Fitting a minibinder to a plant E2 domain

A tryptophan, the largest of the amino acids, sits in a loop at the edge of this binding site. Lysines, an arginine and a glutamate follow it along the chain, and a nearby helix offers a strip of nonpolar side chains. The target is the UBC core domain of putative ubiquitin-conjugating enzyme E2 39 from Arabidopsis thaliana, and the binder is a 92-residue minibinder.

Target sequence: NWVKDIQKEWKILDKNLPETIFVRACESRIDLLRAVIIGAEGTPYHDGLFFFDIQFPDTYPSVPPKVHYHSGGLRINPNLYKCGKVCLSLISTWTGKKREKWLPKESTMLQLLVSIQALILNEKPYYNEPGYEKSMGTPLGESYSKDYSENVFVFSLKTMH

Starting binder: RTLVEKAGITQGDINKLKSMLNAAADEKDEDESERRFDALAKEVKSLFKRKLSGYSQAKKYDIILELMRKHFGGFSQKKQAQIFMIMQNAIQ

The binder initially works mostly through two helices. On helix 4, Y61 rests against target L110 and V114, while R69 hydrogen-bonds to the backbone of target E41. On helix 5, F84 covers target V114, A118 and L119, flanked by hydrogen bonds from Q77, Q88 and N89. Each trial applies its mutations to the best design so far. All structures and binding outcomes here are predictions, with no measurements behind them.

Trial 1 makes L65F/K78F/Q88K, and predicted binding is greatly reduced. Originally, L65 grazes the target helix around V114, K78 lies against target W94, and Q88 hydrogen-bonds to target S115. Extra bulk or a new charge beside that helix may be responsible, but the model cannot place this variant reliably.

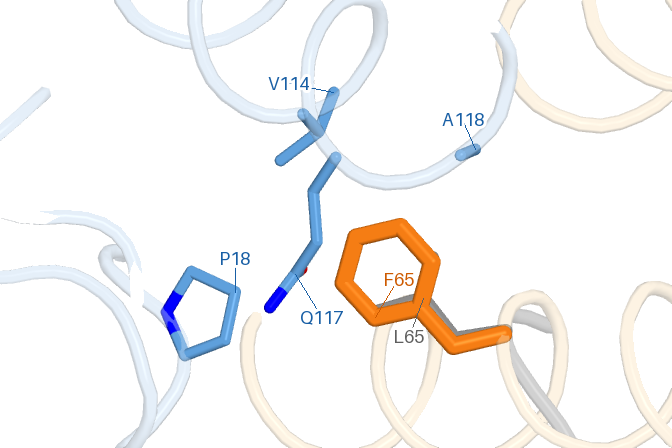
Binder L65F, with the old side chain in gray, the new one in orange, and target P18, V114, Q117 and A118 in blue. Each close-up shows one of several predicted models, with close polar atoms joined by dashes; the discussion ignores those that don't recur across predictions.

Trial 2, G74M/M85L/Q92T, underperforms by a wide margin in silico. L85 gains contact with target E100, but T92 loses the glutamine's hydrogen bond to the backbone of target E106. M74 only skims target M136, and replacing a flexible glycine may strain the binder's loop.

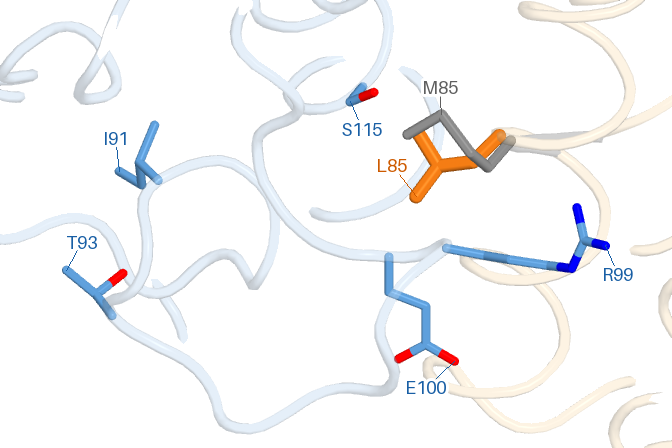
Binder M85L beside target I91, T93, R99, E100 and S115.

Trial 3 introduces A81W/N89T/Q92R, which is predicted to impair binding. W81 reaches target L88, S89 and L119, and R92 adds a salt bridge to target E106. However, T89 gives up a hydrogen bond to target Q111, and binder Q57 leaves target N16. New contacts alone do not guarantee a better design.

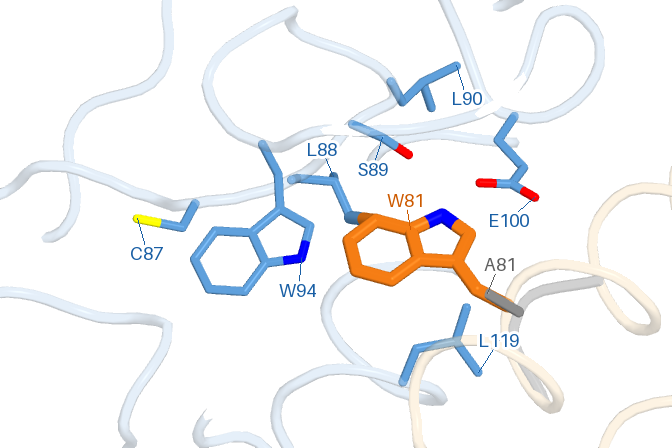
Binder A81W among target residues including L88, S89, W94 and L119.

With Y61F/L65Y/M68I, trial 4 is far less likely to bind, by the model. All three mutations lie on helix 4, where Y61 and L65 face target V114. A tyrosine at 65 might crowd this spot, as phenylalanine might in trial 1, though there is no dependable complex to inspect.

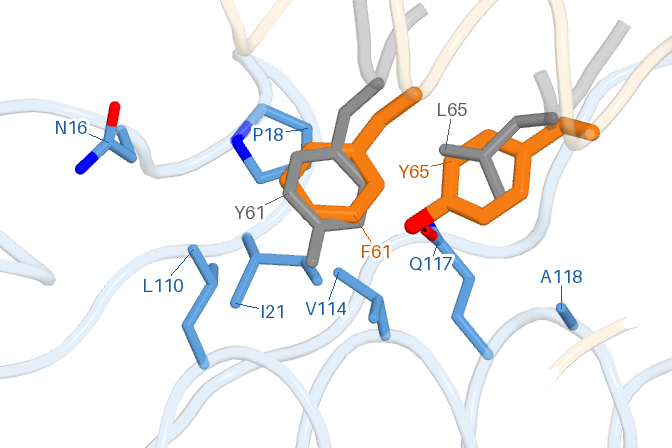
Binder L65Y and Y61F near target P18, L110, V114 and A118.

Trial 5 pairs F37N/A58D and sharply reduces predicted binding, leaving the binder's placement uncertain. F37 has no consistent target contact to lose, so its replacement may disturb the binder's own packing. A58 sits by target N16 and L17, where an aspartate could be repelled by backbone oxygens or nearby E19.

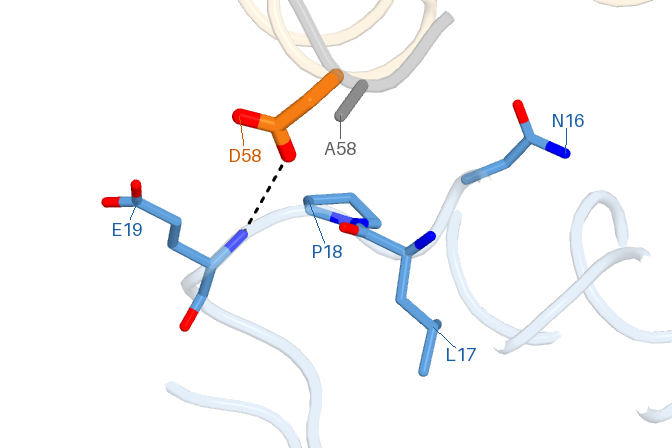
Binder A58D beside target N16, L17, P18 and E19.

Trial 6, A58S/F75M/M85Q, underperforms in silico. S58 gains a hydrogen bond to the backbone of target L17, Q85 meets target W94, and M75 stays at the fringe near target M136. Binder Q88 loses its bond to target S115, a possible cost that cannot be assigned to one mutation.

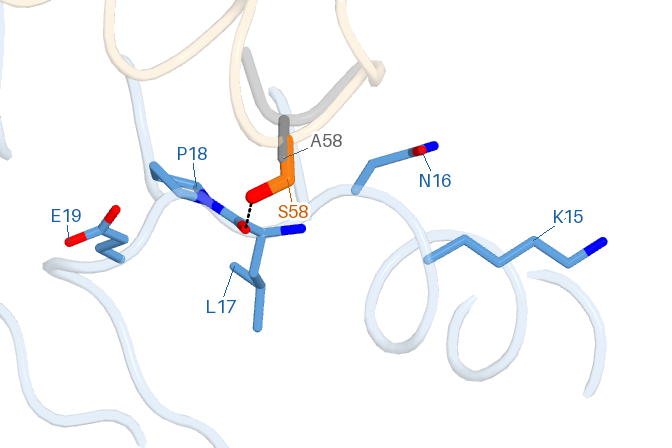
Binder A58S alongside target K15 through E19.

In trial 7, Y55F/K78S leaves predicted binding essentially unchanged. Loop position 55 makes no lasting contact with either ring. At 78, serine exchanges the lysine's packing against target W94 for a hydrogen bond to target E100, so the long lysine appears replaceable.

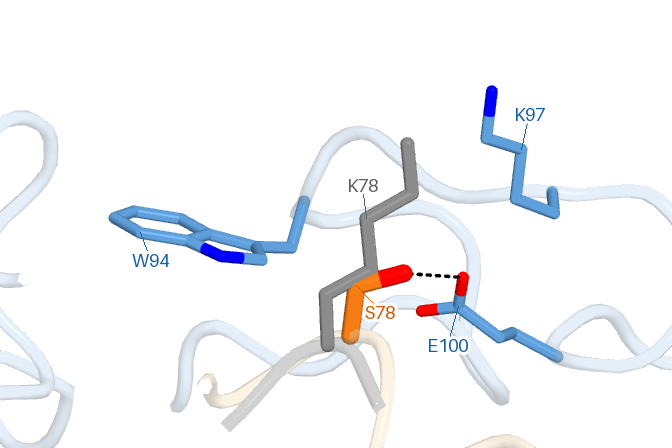
Binder K78S with target W94, K97 and E100.

Trial 8 makes E30D/A58H/N89E and performs about as well as the start in silico. H58 hydrogen-bonds to the target backbone at D14, K15 and L17, while D30 and E89 form salt bridges with target K97 and R99. Lost bonds to target Q111 and S115 may offset these gains.

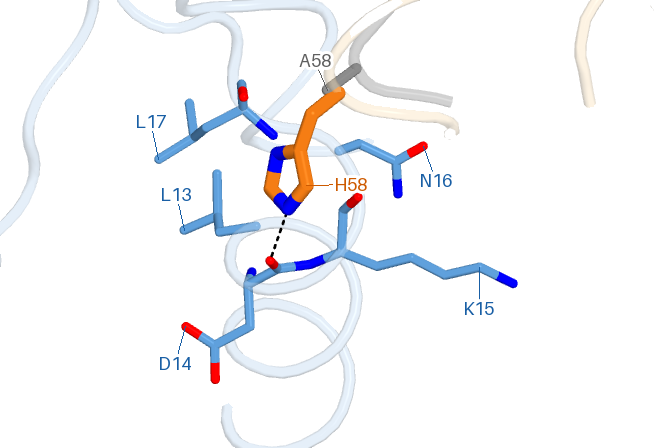
Binder A58H alongside target L13 through L17.

Trial 9, G73Y/Q88L/Q92K, is predicted to impair binding severely, and no trustworthy arrangement emerges. Leucine cannot reproduce the hydrogen bond from Q88 to target S115, and tyrosine may restrict a loop that previously had glycine's freedom. The start remains the best design so far.

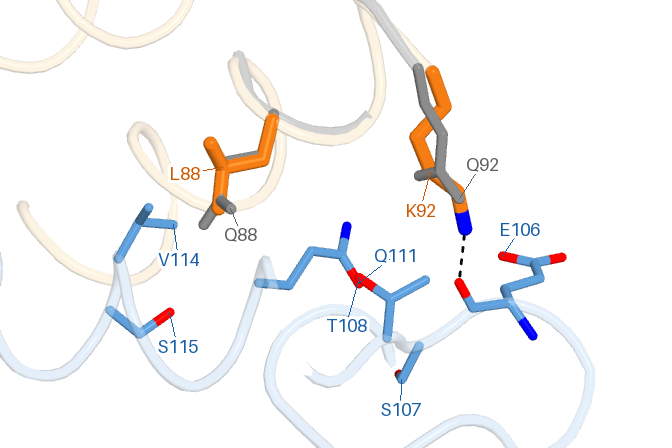
Binder Q88L and Q92K near target E106, Q111, V114 and S115.

Trial 10 combines A58S/S76T/K78H and outperforms the start in silico. S58 bonds to the backbone of target L17, T76 keeps the contact with target E133, and H78 both packs against and hydrogen-bonds to target E100. Histidine suits that double role, being a flat ring with polar nitrogens. A58S also appears in the unsuccessful trial 6, so its context seems to matter. All three mutations are carried forward.

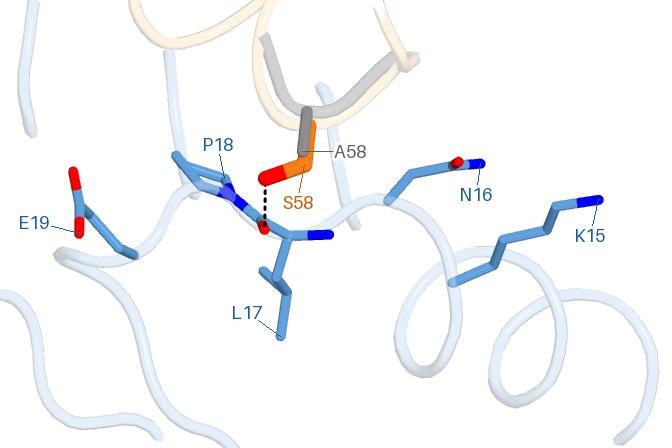
Binder A58S with target K15, N16, L17, P18 and E19.

After Y61Q/D62F/H78N in trial 11, predicted binding is about the same. F62 replaces a negative charge near target E19 with a ring lying across target P18, E19 and T20. Meanwhile, Q61 loses contact with target L110, and N78 hardly reaches target E100. Gains and losses plausibly cancel, and nothing is kept.

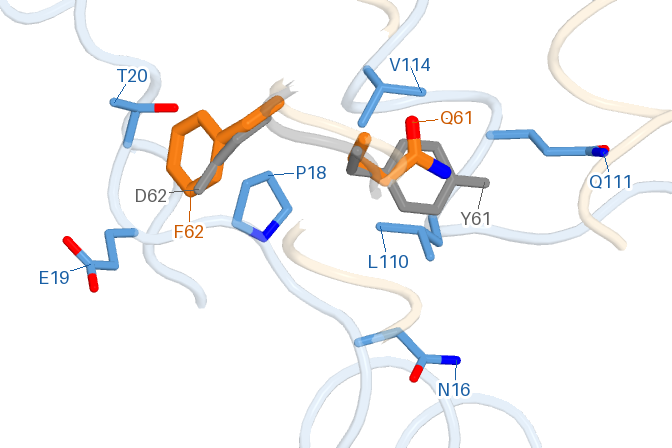
Binder Y61Q and D62F near target P18, E19, T20, L110 and V114.

Trial 12, E34Q/T76F/Q88T, is less likely to bind, by the model. Neutralizing E34 on helix 3 removes its salt bridge to target R99. The shorter T88 bonds to target Q111 instead of S115, while F76 still meets target E133. The missing charge pair is a reasonable suspect, though it is not tested alone.

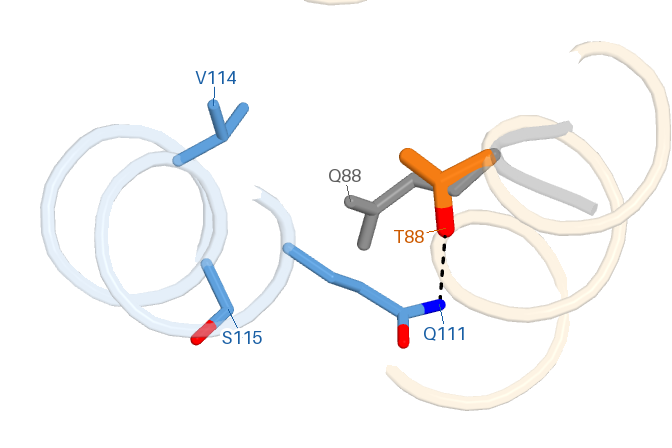
Binder Q88T with target Q111, V114 and S115.

Trial 13 brings R69Y/H78M/N89T, and predicted binding is reduced. Y69 preserves packing against target A40 and T43 but loses the backbone bond to E41. M78 and T89 give up bonds to target E100 and Q111. Each mutation removes a polar link, which probably adds up.

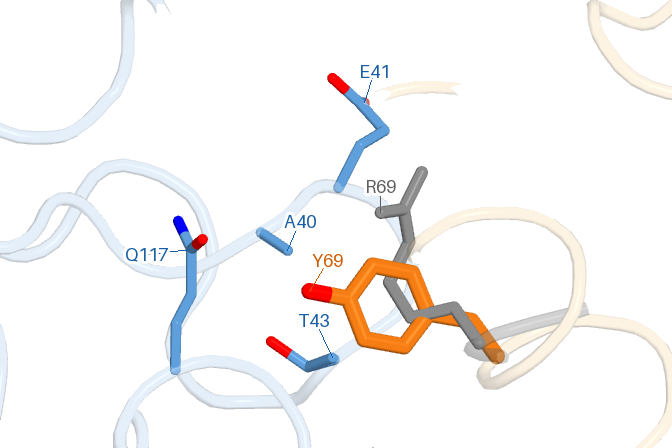
Binder R69Y beside target A40, E41, T43 and Q117.

Trial 14, D62F/R69L/A81Y, roughly matches the best design so far in silico. F62 again covers target P18 through T20, and Y81 spreads from target E100 to L88, S89, W94 and L119. Binder positions 58, 69 and 77 all lose hydrogen bonds to the target backbone, perhaps cancelling the extra packing. The mutations are set aside.

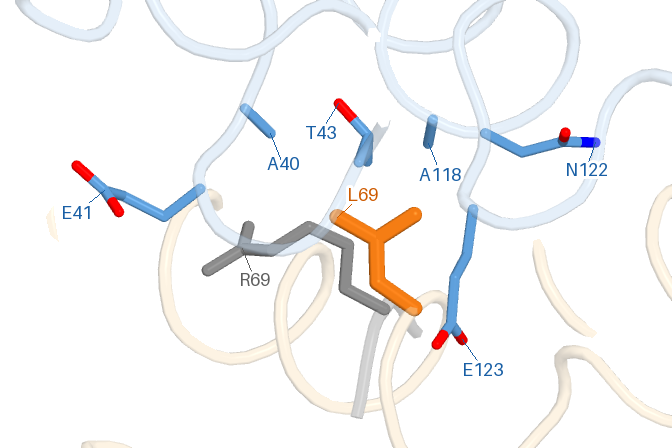
Binder R69L near target A40, E41, T43 and N122.

In trial 15, D62Q/F75L is predicted to improve binding. Neutral Q62 lies against target P18 and E19, where aspartate had put two negative charges together. L75, like the phenylalanine before it, only brushes target M136. Relief of repulsion may contribute, but the variants carrying D62F also remove that charge without a net gain, and F75L could matter too. Both mutations are kept.

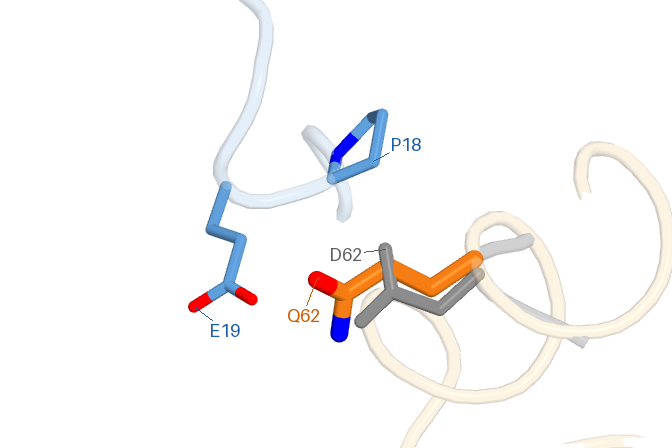
Binder D62Q with target P18 and E19.

Trial 16 makes S58A/L75F/Q77N and slightly underperforms in silico. Two mutations restore starting residues, and A58 lacks the hydroxyl that bonds to target L17. The shorter amide at 77 switches its hydrogen bonds from target N79 and W94 to Y127 and N128. Binder L65 also loses packing against the target helix, so the small cost has several possible sources.

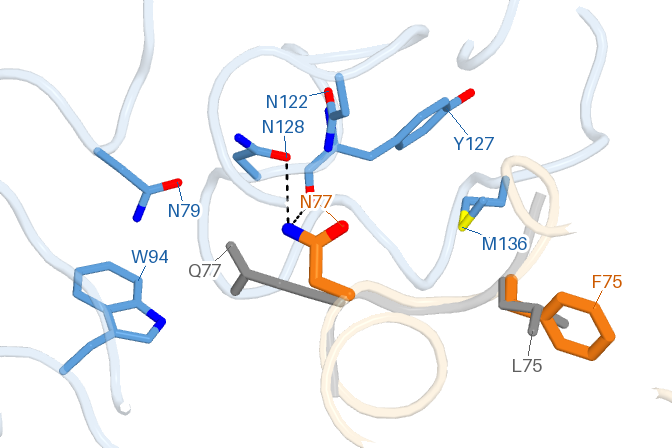
Binder Q77N and L75F near target N79, W94, Y127, N128 and M136.

With S58T/Y61V, trial 17 is about as likely to bind as the best design so far, by the model. T58 keeps a hydroxyl and finds the backbone of target K15 and N16. V61 retains target P18 but loses L110 and V114. A new salt bridge from binder E30 to target K97 may compensate. Neither mutation is adopted.

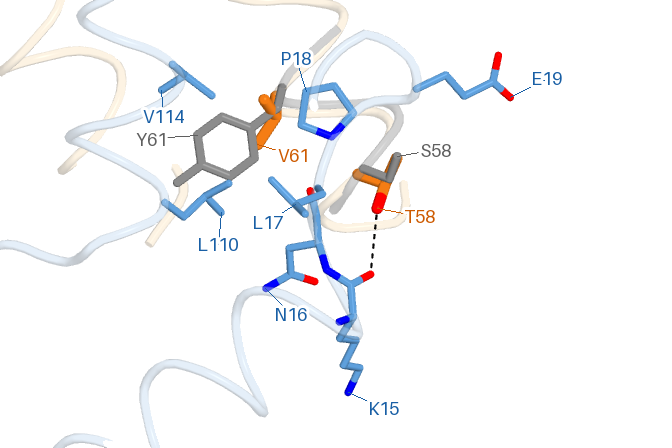
Binder S58T and Y61V near target K15, N16, P18, L110 and V114.

Trial 18 introduces Q62M/F84L/M85Q, and predicted binding is improved. Flexible, uncharged M62 extends the contact with target P18 and E19 to T20. L84 releases target V114 but still covers S115, A118 and L119, and binder M68 now reaches A118 too. Where M85 made only glancing contacts, Q85 hydrogen-bonds to the backbone of target K101. The three share the credit and are carried forward.

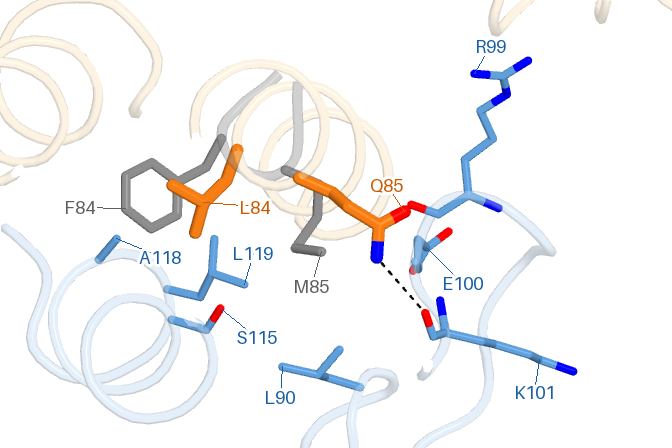
Binder F84L and M85Q near target E100, K101, S115, A118 and L119.

Trial 19, M62E/H78S/Q88I, leaves predicted binding roughly unchanged and is not kept. E62 returns a negative charge to the vicinity of target E19, but unlike aspartate it also packs there and bonds to the backbone. S78 preserves the hydrogen bond to target E100, and I88 still touches target Q111. An acid at 62 therefore seems tolerable when it makes useful contacts.

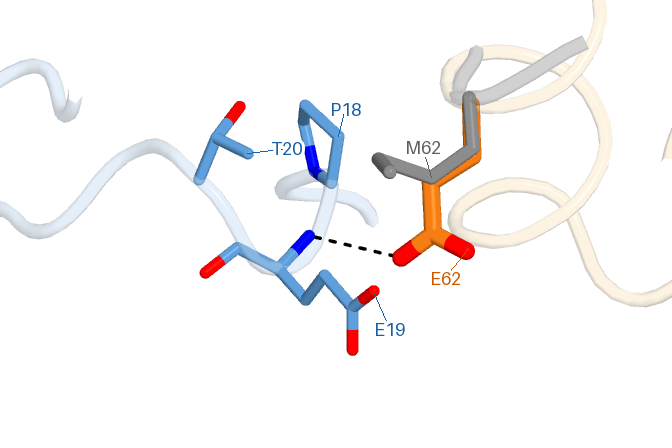
Binder M62E with target P18, E19 and T20.

The best design overall comes from trial 18. It carries A58S/D62M/F75L/S76T/K78H/F84L/M85Q, far outperforms the start in silico, and has a confidently predicted interface.

Final binder: RTLVEKAGITQGDINKLKSMLNAAADEKDEDESERRFDALAKEVKSLFKRKLSGYSQSKKYMIILELMRKHFGGLTQHKQAQILQIMQNAIQ

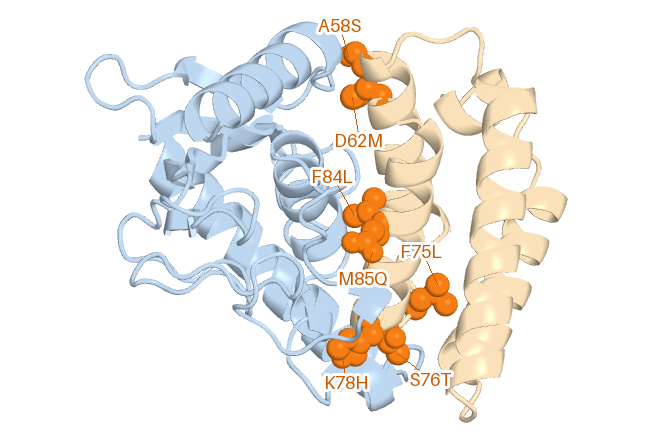
The whole final complex, with the target in pale blue, the binder in pale orange, and side chains that differ from the start as orange spheres.

For this target, the predictions favor a largely nonpolar center, with binder Y61, L65, M68 and L84 covering the target helix from L110 to L119. Leucine is enough at 84, and 61 tolerates smaller residues. Beside this center, they favor a small hydrogen-bonding residue at 58 for the target backbone near L17, and a long, uncharged side chain at 62 to lie over target P18 through T20.

Around the edge, the favored contacts are polar. Binder position 78 suits a hydrogen-bond donor for target E100, such as histidine or serine. R69 and Q85 reach the target backbone, Q77 bonds to target N79 and N128, and N89 bonds to target E106 and Q111. The acidic E34 and D38 complement the target's basic K98 and R99.

The predictions argue against aromatic rings at binder position 65, aspartate at 58, threonine at 89 and replacing the loop glycines at 73 and 74. Each of these appears only alongside other mutations, so they are reasons for caution whose individual costs remain unknown.